Redesigning a nanobody against a UPF0033 domain protein

The target is a UPF0033 domain-containing protein from the Terrabacteria group, and the sequence used here may be just one domain of it. The site is a mostly helical surface with a short stretch of loop, mixing hydrophobic side chains with polar and charged ones. The binder is a nanobody, a single antibody domain with three binding loops called CDR1, CDR2 and CDR3. Every structure and binding effect below is computed, and none has been measured.

Target sequence: MAEVDVRGFSCPVPLMRTKKALESDPEKITVLVDSGTAKANVVNLLKDSSYQVTVEETAEGWTITGTKS

Starting nanobody: EVQLLESGGGEVQPGGSLRLSCAASGFTLSNYLMSWYRQAPGKQREWVSIILSAGSTFYAESVKGRFTISRDNAKNTLYLQMSSLRAEDTAVYYCARVDVSDDGGGYDTYTYWGQGTLVTVKP

Here is the predicted structure of the unmutated complex.
Amino acid sequence: MAEVDVRGFSCPVPLMRTKKALESDPEKITVLVDSGTAKANVVNLLKDSSYQVTVEETAEGWTITGTKS
Amino acid sequence: EVQLLESGGGEVQPGGSLRLSCAASGFTLSNYLMSWYRQAPGKQREWVSIILSAGSTFYAESVKGRFTISRDNAKNTLYLQMSSLRAEDTAVYYCARVDVSDDGGGYDTYTYWGQGTLVTVKP
């Protein structure tokens, strides 16, 4: 299980840190973002990595959760 | 030794197209995160696009749908195809290899920059 908080960072940092966390091949990964661009890019990265993706909107942005299919 | 050499910049009319090239030497381009950045005069350098080693591509919102990042692994060359160019796209464009530091959870990076190629979109 991995958790990545990248609120406050500009692309490509959200992508790079999420990619790094995926190196451990986690069963579940949670990514916190605060921009629409980061949300879209992280969702696409997780889908490209074969995760099932859910997104929850929060007061500060979005919580993106990937679980292995 | 890592070297990146950009080319293909120039003047173009609004709505026009250009293709930028970045010839890489000293490393195998497809093994790394490769990116384009740009810097307009008096502004901070901003990210444009990235291609991951596996081939997935991502874009800044301001260029999505107009720019395409690609590579030719046989030529060890990174490309940026730009179309529907606008005056706000005027900048020096930099090719970059971005190495992720092991420190700090991969936040800090080493970035190898080319010298840049100027793109001017006439007003």

Residues are numbered sequentially along each chain, with no antibody numbering scheme. At the start, the nanobody's Leu33 in CDR1 and Val98, Val100 and Thr109 in CDR3 gather around target Met16. Also in CDR3, Asp102 forms a salt bridge with target Lys20, and Tyr107 rests against target Arg17. In CDR2, Leu52 meets target Lys19, Ser56 hydrogen-bonds to target Asp48, and Phe58 lies across target Leu15, Asn41, Asn44 and Leu45. Framework residue Trp47 covers the target's loop at Cys11 and Pro12.

Each new design is built on the best one so far, the working design, and compared with it.

The first design, Ser56→Asn + Val98→Leu, brings a gain in predicted affinity and becomes the working design. Both positions keep their partners: Asn56 hydrogen-bonds to target Asp48, and Leu98 sits against target Met16. Each new side chain is a little longer and may reach its partner more comfortably, but since they arrive together, neither can be given the credit.

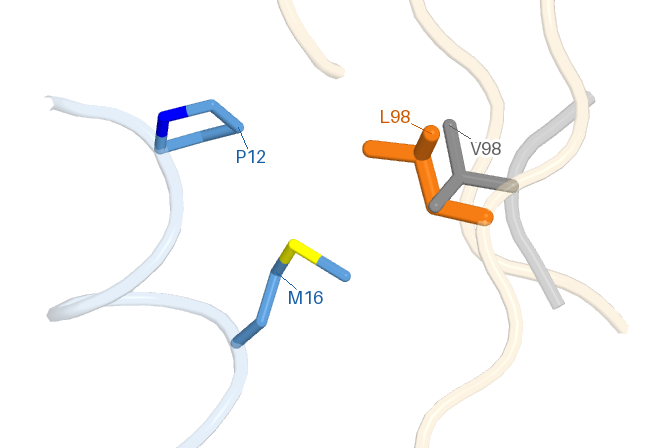
Val98→Leu beside target Pro12 and Met16, with the old side chain in gray, the new one in orange and the target's residues in blue. The close-ups each come from a single predicted structure, whose polar contacts are dashed; the text goes by what most predictions agree on, which may be fewer bonds.

With Leu52→Phe in CDR2, the nanobody is predicted to be a better binder than the working design. Where leucine meets only target Lys19, phenylalanine also reaches target Leu15 and Leu45, suggesting that the broad ring covers hydrophobic surface that leucine leaves open. Elsewhere, the backbone of nanobody Tyr59 gains a hydrogen bond to target Asn41, while nanobody Ile50 and Val100 lose their contacts with target Pro12 and Lys20, respectively. Phe52 is carried forward.

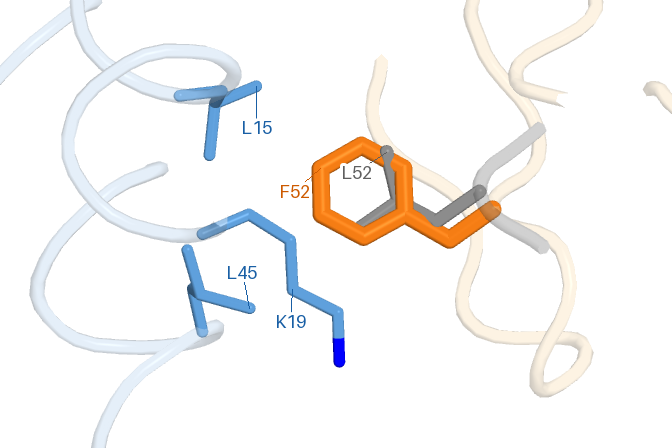
Leu52→Phe with target Leu15, Lys19 and Leu45.

Next comes Asn31→Asp in CDR1, and the prediction is that it binds about the same. Neither side chain has a lasting contact with the target, so the new negative charge probably has little to act on. The working design keeps Asn31.

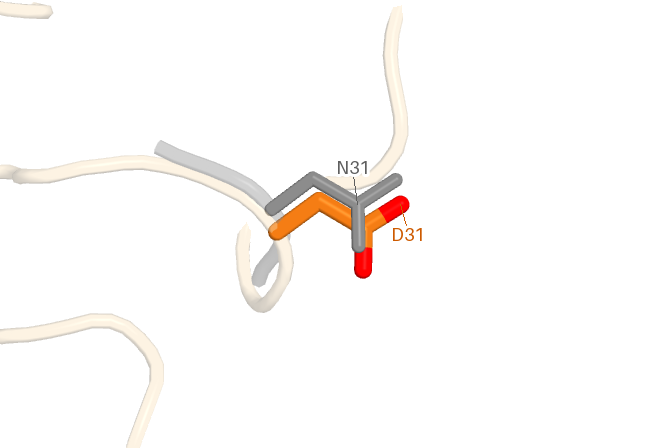
Asn31→Asp, with no target residue near enough to draw.

Under Asn56→Pro + Tyr59→His, both in CDR2, predicted binding is severely impaired. Pro56 loses the hydrogen bond to target Asp48, and His59 only grazes target Asn41, without the backbone hydrogen bond. Nanobody Phe52 also slips off target Leu45. Proline cannot donate a hydrogen bond and restricts the backbone, so it may distort this stretch of CDR2, though the histidine could share the blame. Both substitutions are dropped.

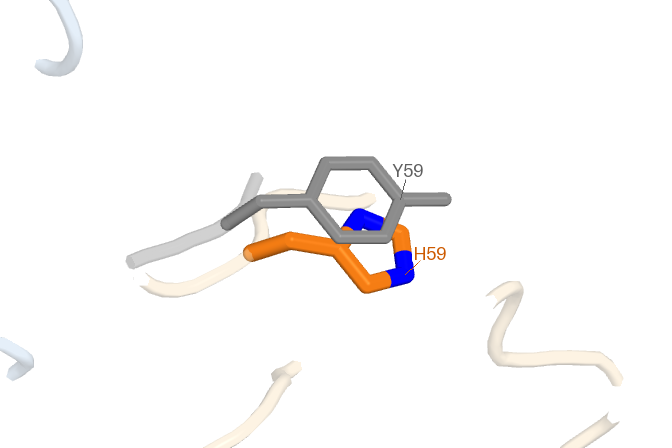
Tyr59→His, with no target residue close enough to appear.

I'd call Val100→Leu in CDR3 neutral for predicted binding. Leucine keeps valine's contact with target Met16 and extends to target Lys20, but that extra reach brings no evident benefit. The working design stays as it is.

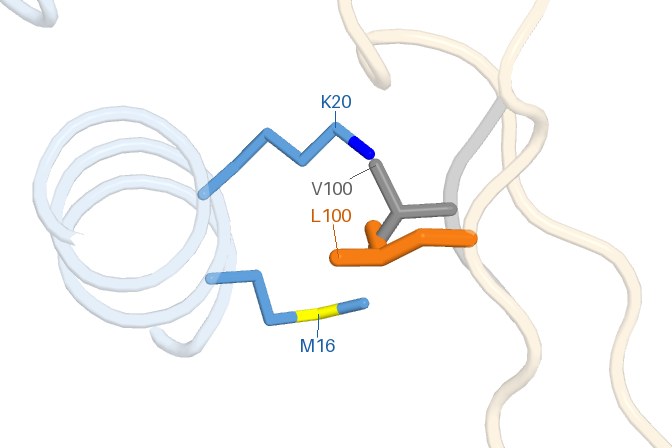
Val100→Leu next to target Met16 and Lys20.

Phe58→Leu in CDR2 leads to a large loss of predicted affinity. Phenylalanine spans target Leu15, Asn41, Asn44 and Leu45, whereas the leucine design cannot be placed reliably on the target, so it has no contacts to interpret. Leucine is hydrophobic too, which suggests that the size and flat shape of the ring matter here. The substitution is discarded.

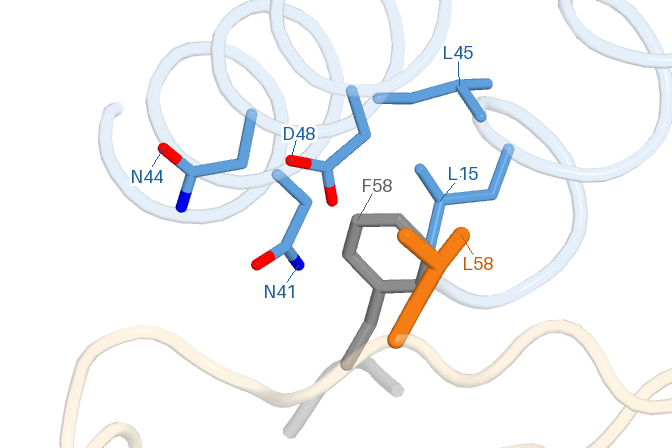
Phe58→Leu with target Leu15, Asn41, Asn44, Leu45 and Asp48.

The Phe58→Tyr + Val100→Leu design is modelled as a better binder than the working design, and replaces it. Tyr58 keeps a ring against target Leu15, Asn44 and Leu45 and, while losing the contact with target Asn41 here, adds a hydrogen bond to target Asp48. Leu100 touches target Met16, as valine does. Because Val100→Leu alone is neutral in the same background, tyrosine is the likely source of the gain, with its hydroxyl a natural donor for the aspartate.

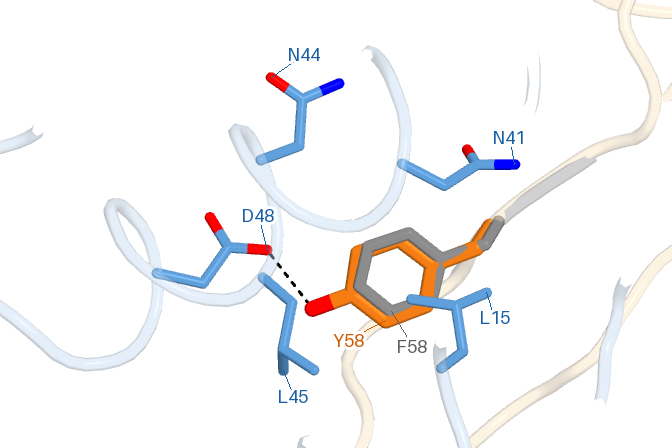
Phe58→Tyr among target Leu15, Asn41, Asn44, Leu45 and Asp48.

As for Tyr58→Glu, it is expected to bind far worse. In place of tyrosine's broad contact and hydrogen bond, there is no dependable model of the complex. Glutamate removes the ring and would put a negative charge near target Asp48, Leu15 and Leu45, a plausible mismatch with both the acid and the leucines. Tyr58 stays.

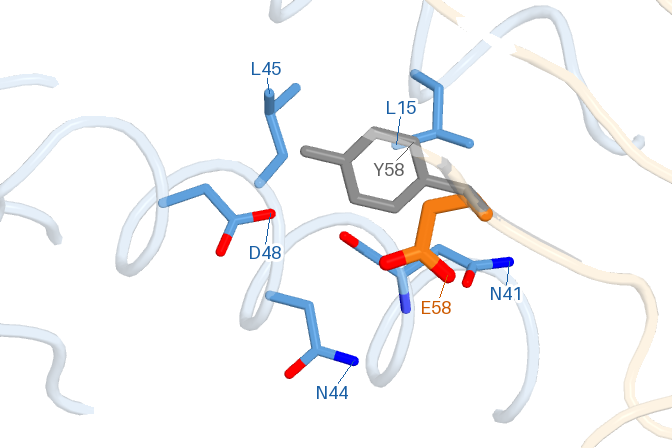
Tyr58→Glu, laid onto the earlier design's pose, with target Leu15, Asn41, Asn44, Leu45 and Asp48.

Computed binding under Tyr58→Val + Ser101→Gln is badly impaired. Again the nanobody's position on the target is uncertain. Ser101 in CDR3 only brushes target Lys20, while Tyr58 has extensive contacts that a small, branched valine could hardly reproduce. Losing the ring is therefore the likelier cause, although this pair does not isolate it. Neither substitution is kept.

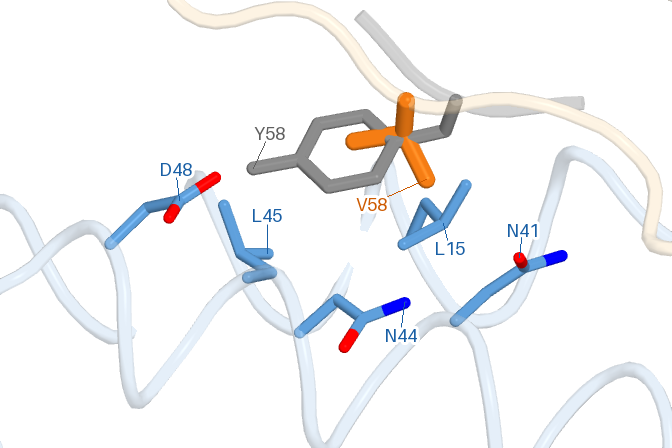
Tyr58→Val alongside target Leu15, Asn41, Asn44, Leu45 and Asp48.

I'd count Ile50→Thr in CDR2 as a setback for predicted binding. Isoleucine lightly touches target Pro12, Leu15 and Met16, and threonine retains only the faint contact with Pro12. Nanobody Leu98 picks up target Pro12, but nanobody Phe52 loses target Leu45. Isoleucine may serve as hydrophobic filling that supports its neighbors, a job less suited to a smaller, polar residue. The working design keeps Ile50.

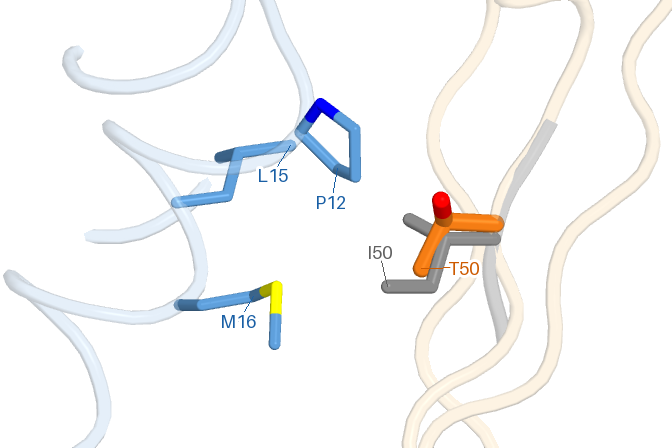
Ile50→Thr near target Pro12, Leu15 and Met16.

Tyr59→Gly + Ser101→Lys leaves predicted affinity about level. Gly59 still hydrogen-bonds to target Asn41 through its backbone, which may explain why an entire aromatic side chain can go. Lys101 gives up serine's slight touch on target Lys20 and finds no stable partner. The pair is not carried forward.

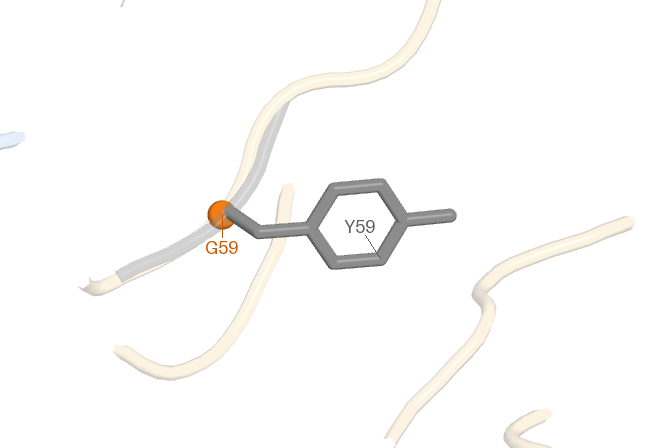
Tyr59→Gly, with no target residue within drawing range.

Leu33→Phe in CDR1 makes a better predicted binder than the working design, and is kept. Phenylalanine holds on to target Met16 and adds target Lys19, whose long hydrocarbon stem can lie against a ring. Nearby contacts shift too: nanobody Ile50 settles against target Pro12 and Met16, and nanobody Tyr107 meets target Phe9, while nanobody Thr109 eases away from Met16. The larger residue seems to improve the fit across this region.

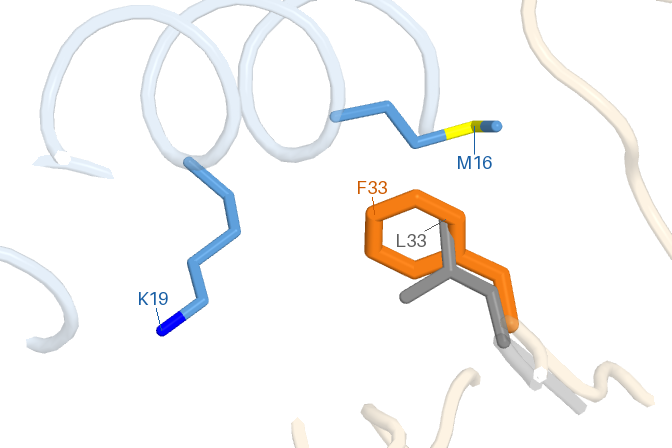
Leu33→Phe with target Met16 and Lys19.

The story with Leu98→Phe + Asp103→Glu, both in CDR3, is that the design is expected to bind worse. Position 98 contacts target Met16 either way, and neither acid at 103 engages the target consistently. The losses lie elsewhere, as nanobody Ile50, Phe52 and Tyr107 part from target Met16, Leu15 and Phe9, respectively. A ring at 98 may crowd its neighbors, though its effect cannot be separated from that of Glu103. Both are dropped.

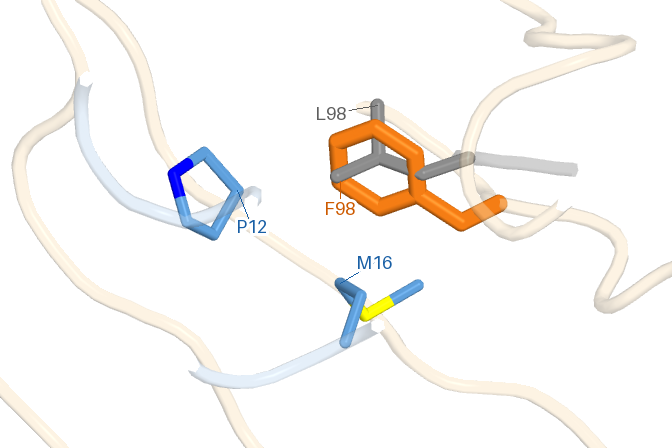
Leu98→Phe beside target Pro12 and Met16.

With Tyr58→Trp + Tyr107→Asp, modelled binding is sharply weakened. Trp58 still meets target Leu15 and Leu45 but lacks tyrosine's contact with target Asn44 and hydrogen bond to target Asp48. The backbone bond from nanobody Tyr59 to target Asn41 also disappears. In CDR3, Asp107 touches target Phe9 as tyrosine does, though a small acid is generally a poorer partner for a ring. Tryptophan may be too bulky for its place, but either substitution could contribute, and neither is retained.

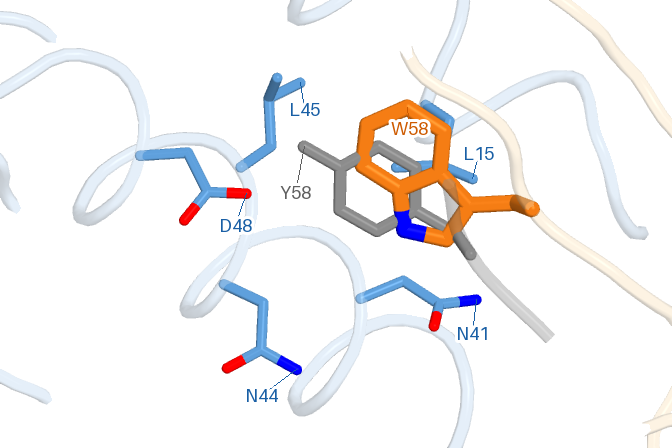
Tyr58→Trp with target Leu15, Asn41, Asn44, Leu45 and Asp48.

I'd call Thr109→Leu + Thr111→Val, both in CDR3, a winner for predicted binding, and it becomes the working design. Thr109 only skims target Val13 and Met16, whereas Leu109 rests firmly against Met16. Position 111 has no persistent target contact before or after. A longer, nonpolar side chain beside the methionine is the most visible explanation, but an indirect contribution from Val111 remains possible.

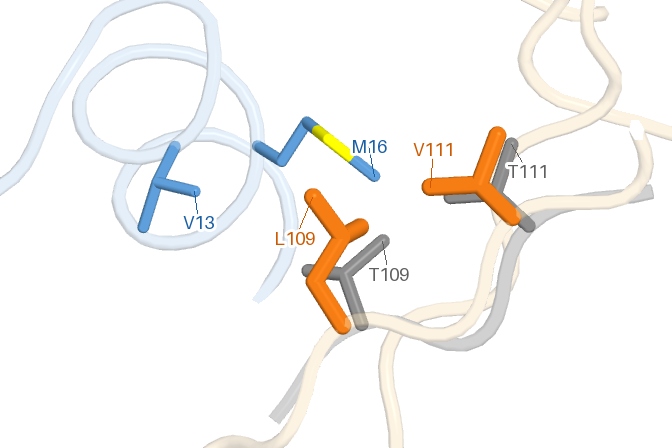
Thr109→Leu + Thr111→Val with target Val13 and Met16.

Asn31→Asp, tried in this newer background, gives roughly unchanged predicted affinity. Neither residue at this CDR1 position holds a contact with the target. A backbone hydrogen bond appears between nanobody Gly106 and target Arg17, with no obvious link to the substitution and no clear benefit. Asn31 remains.

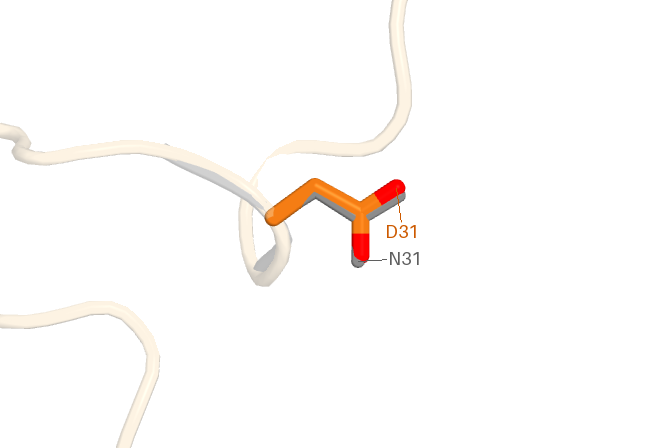
Asn31→Asp, with no target residue close enough to be shown.

The best design overall carries Leu33→Phe + Leu52→Phe + Ser56→Asn + Phe58→Tyr + Val98→Leu + Val100→Leu + Thr109→Leu + Thr111→Val. It is predicted to bind far better than the starting nanobody, and its interface is modelled with confidence.

Final nanobody: EVQLLESGGGEVQPGGSLRLSCAASGFTLSNYFMSWYRQAPGKQREWVSIIFSAGNTYYAESVKGRFTISRDNAKNTLYLQMSSLRAEDTAVYYCARLDLSDDGGGYDLYVYWGQGTLVTVKP

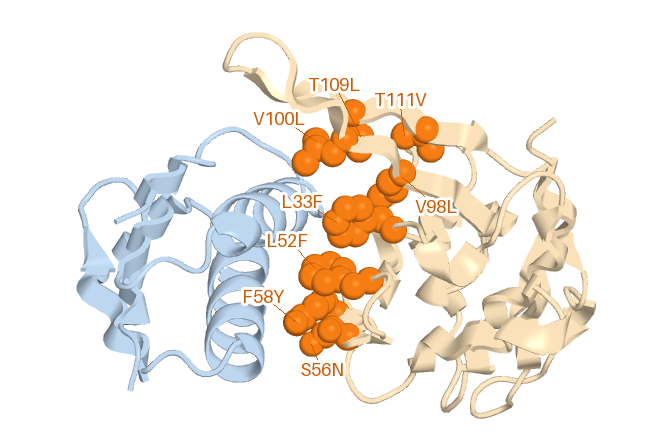
The whole final complex, with the target in pale blue, the nanobody in pale orange and the side chains that differ from the start as orange spheres.

The predictions favor a binder that covers two neighboring patches. On the patch formed by target Leu15, Asn41, Asn44, Leu45 and Asp48, they prefer tyrosine at nanobody position 58, with a ring for the surface and a hydroxyl for the aspartate. Phenylalanine at 52 extends the cover to target Lys19. The favored designs also keep a hydrogen bond from position 56 to target Asp48 and another from the backbone of 59 to target Asn41, while the side chain at 59 appears dispensable.

Around target Met16, the predictions favor a hydrophobic enclosure, with phenylalanine at nanobody position 33, isoleucine at 50 and Trp47 covering the adjacent target loop. Leucines at 98, 100 and 109 complete it, although none is shown to help alone. Extra charge at peripheral positions 31 and 101 offers no predicted gain. The things to avoid are an aliphatic or acidic residue at 58 and a small polar one at 50. Proline at 56, tryptophan at 58 and phenylalanine at 98 also deserve caution, though each is seen only alongside another substitution.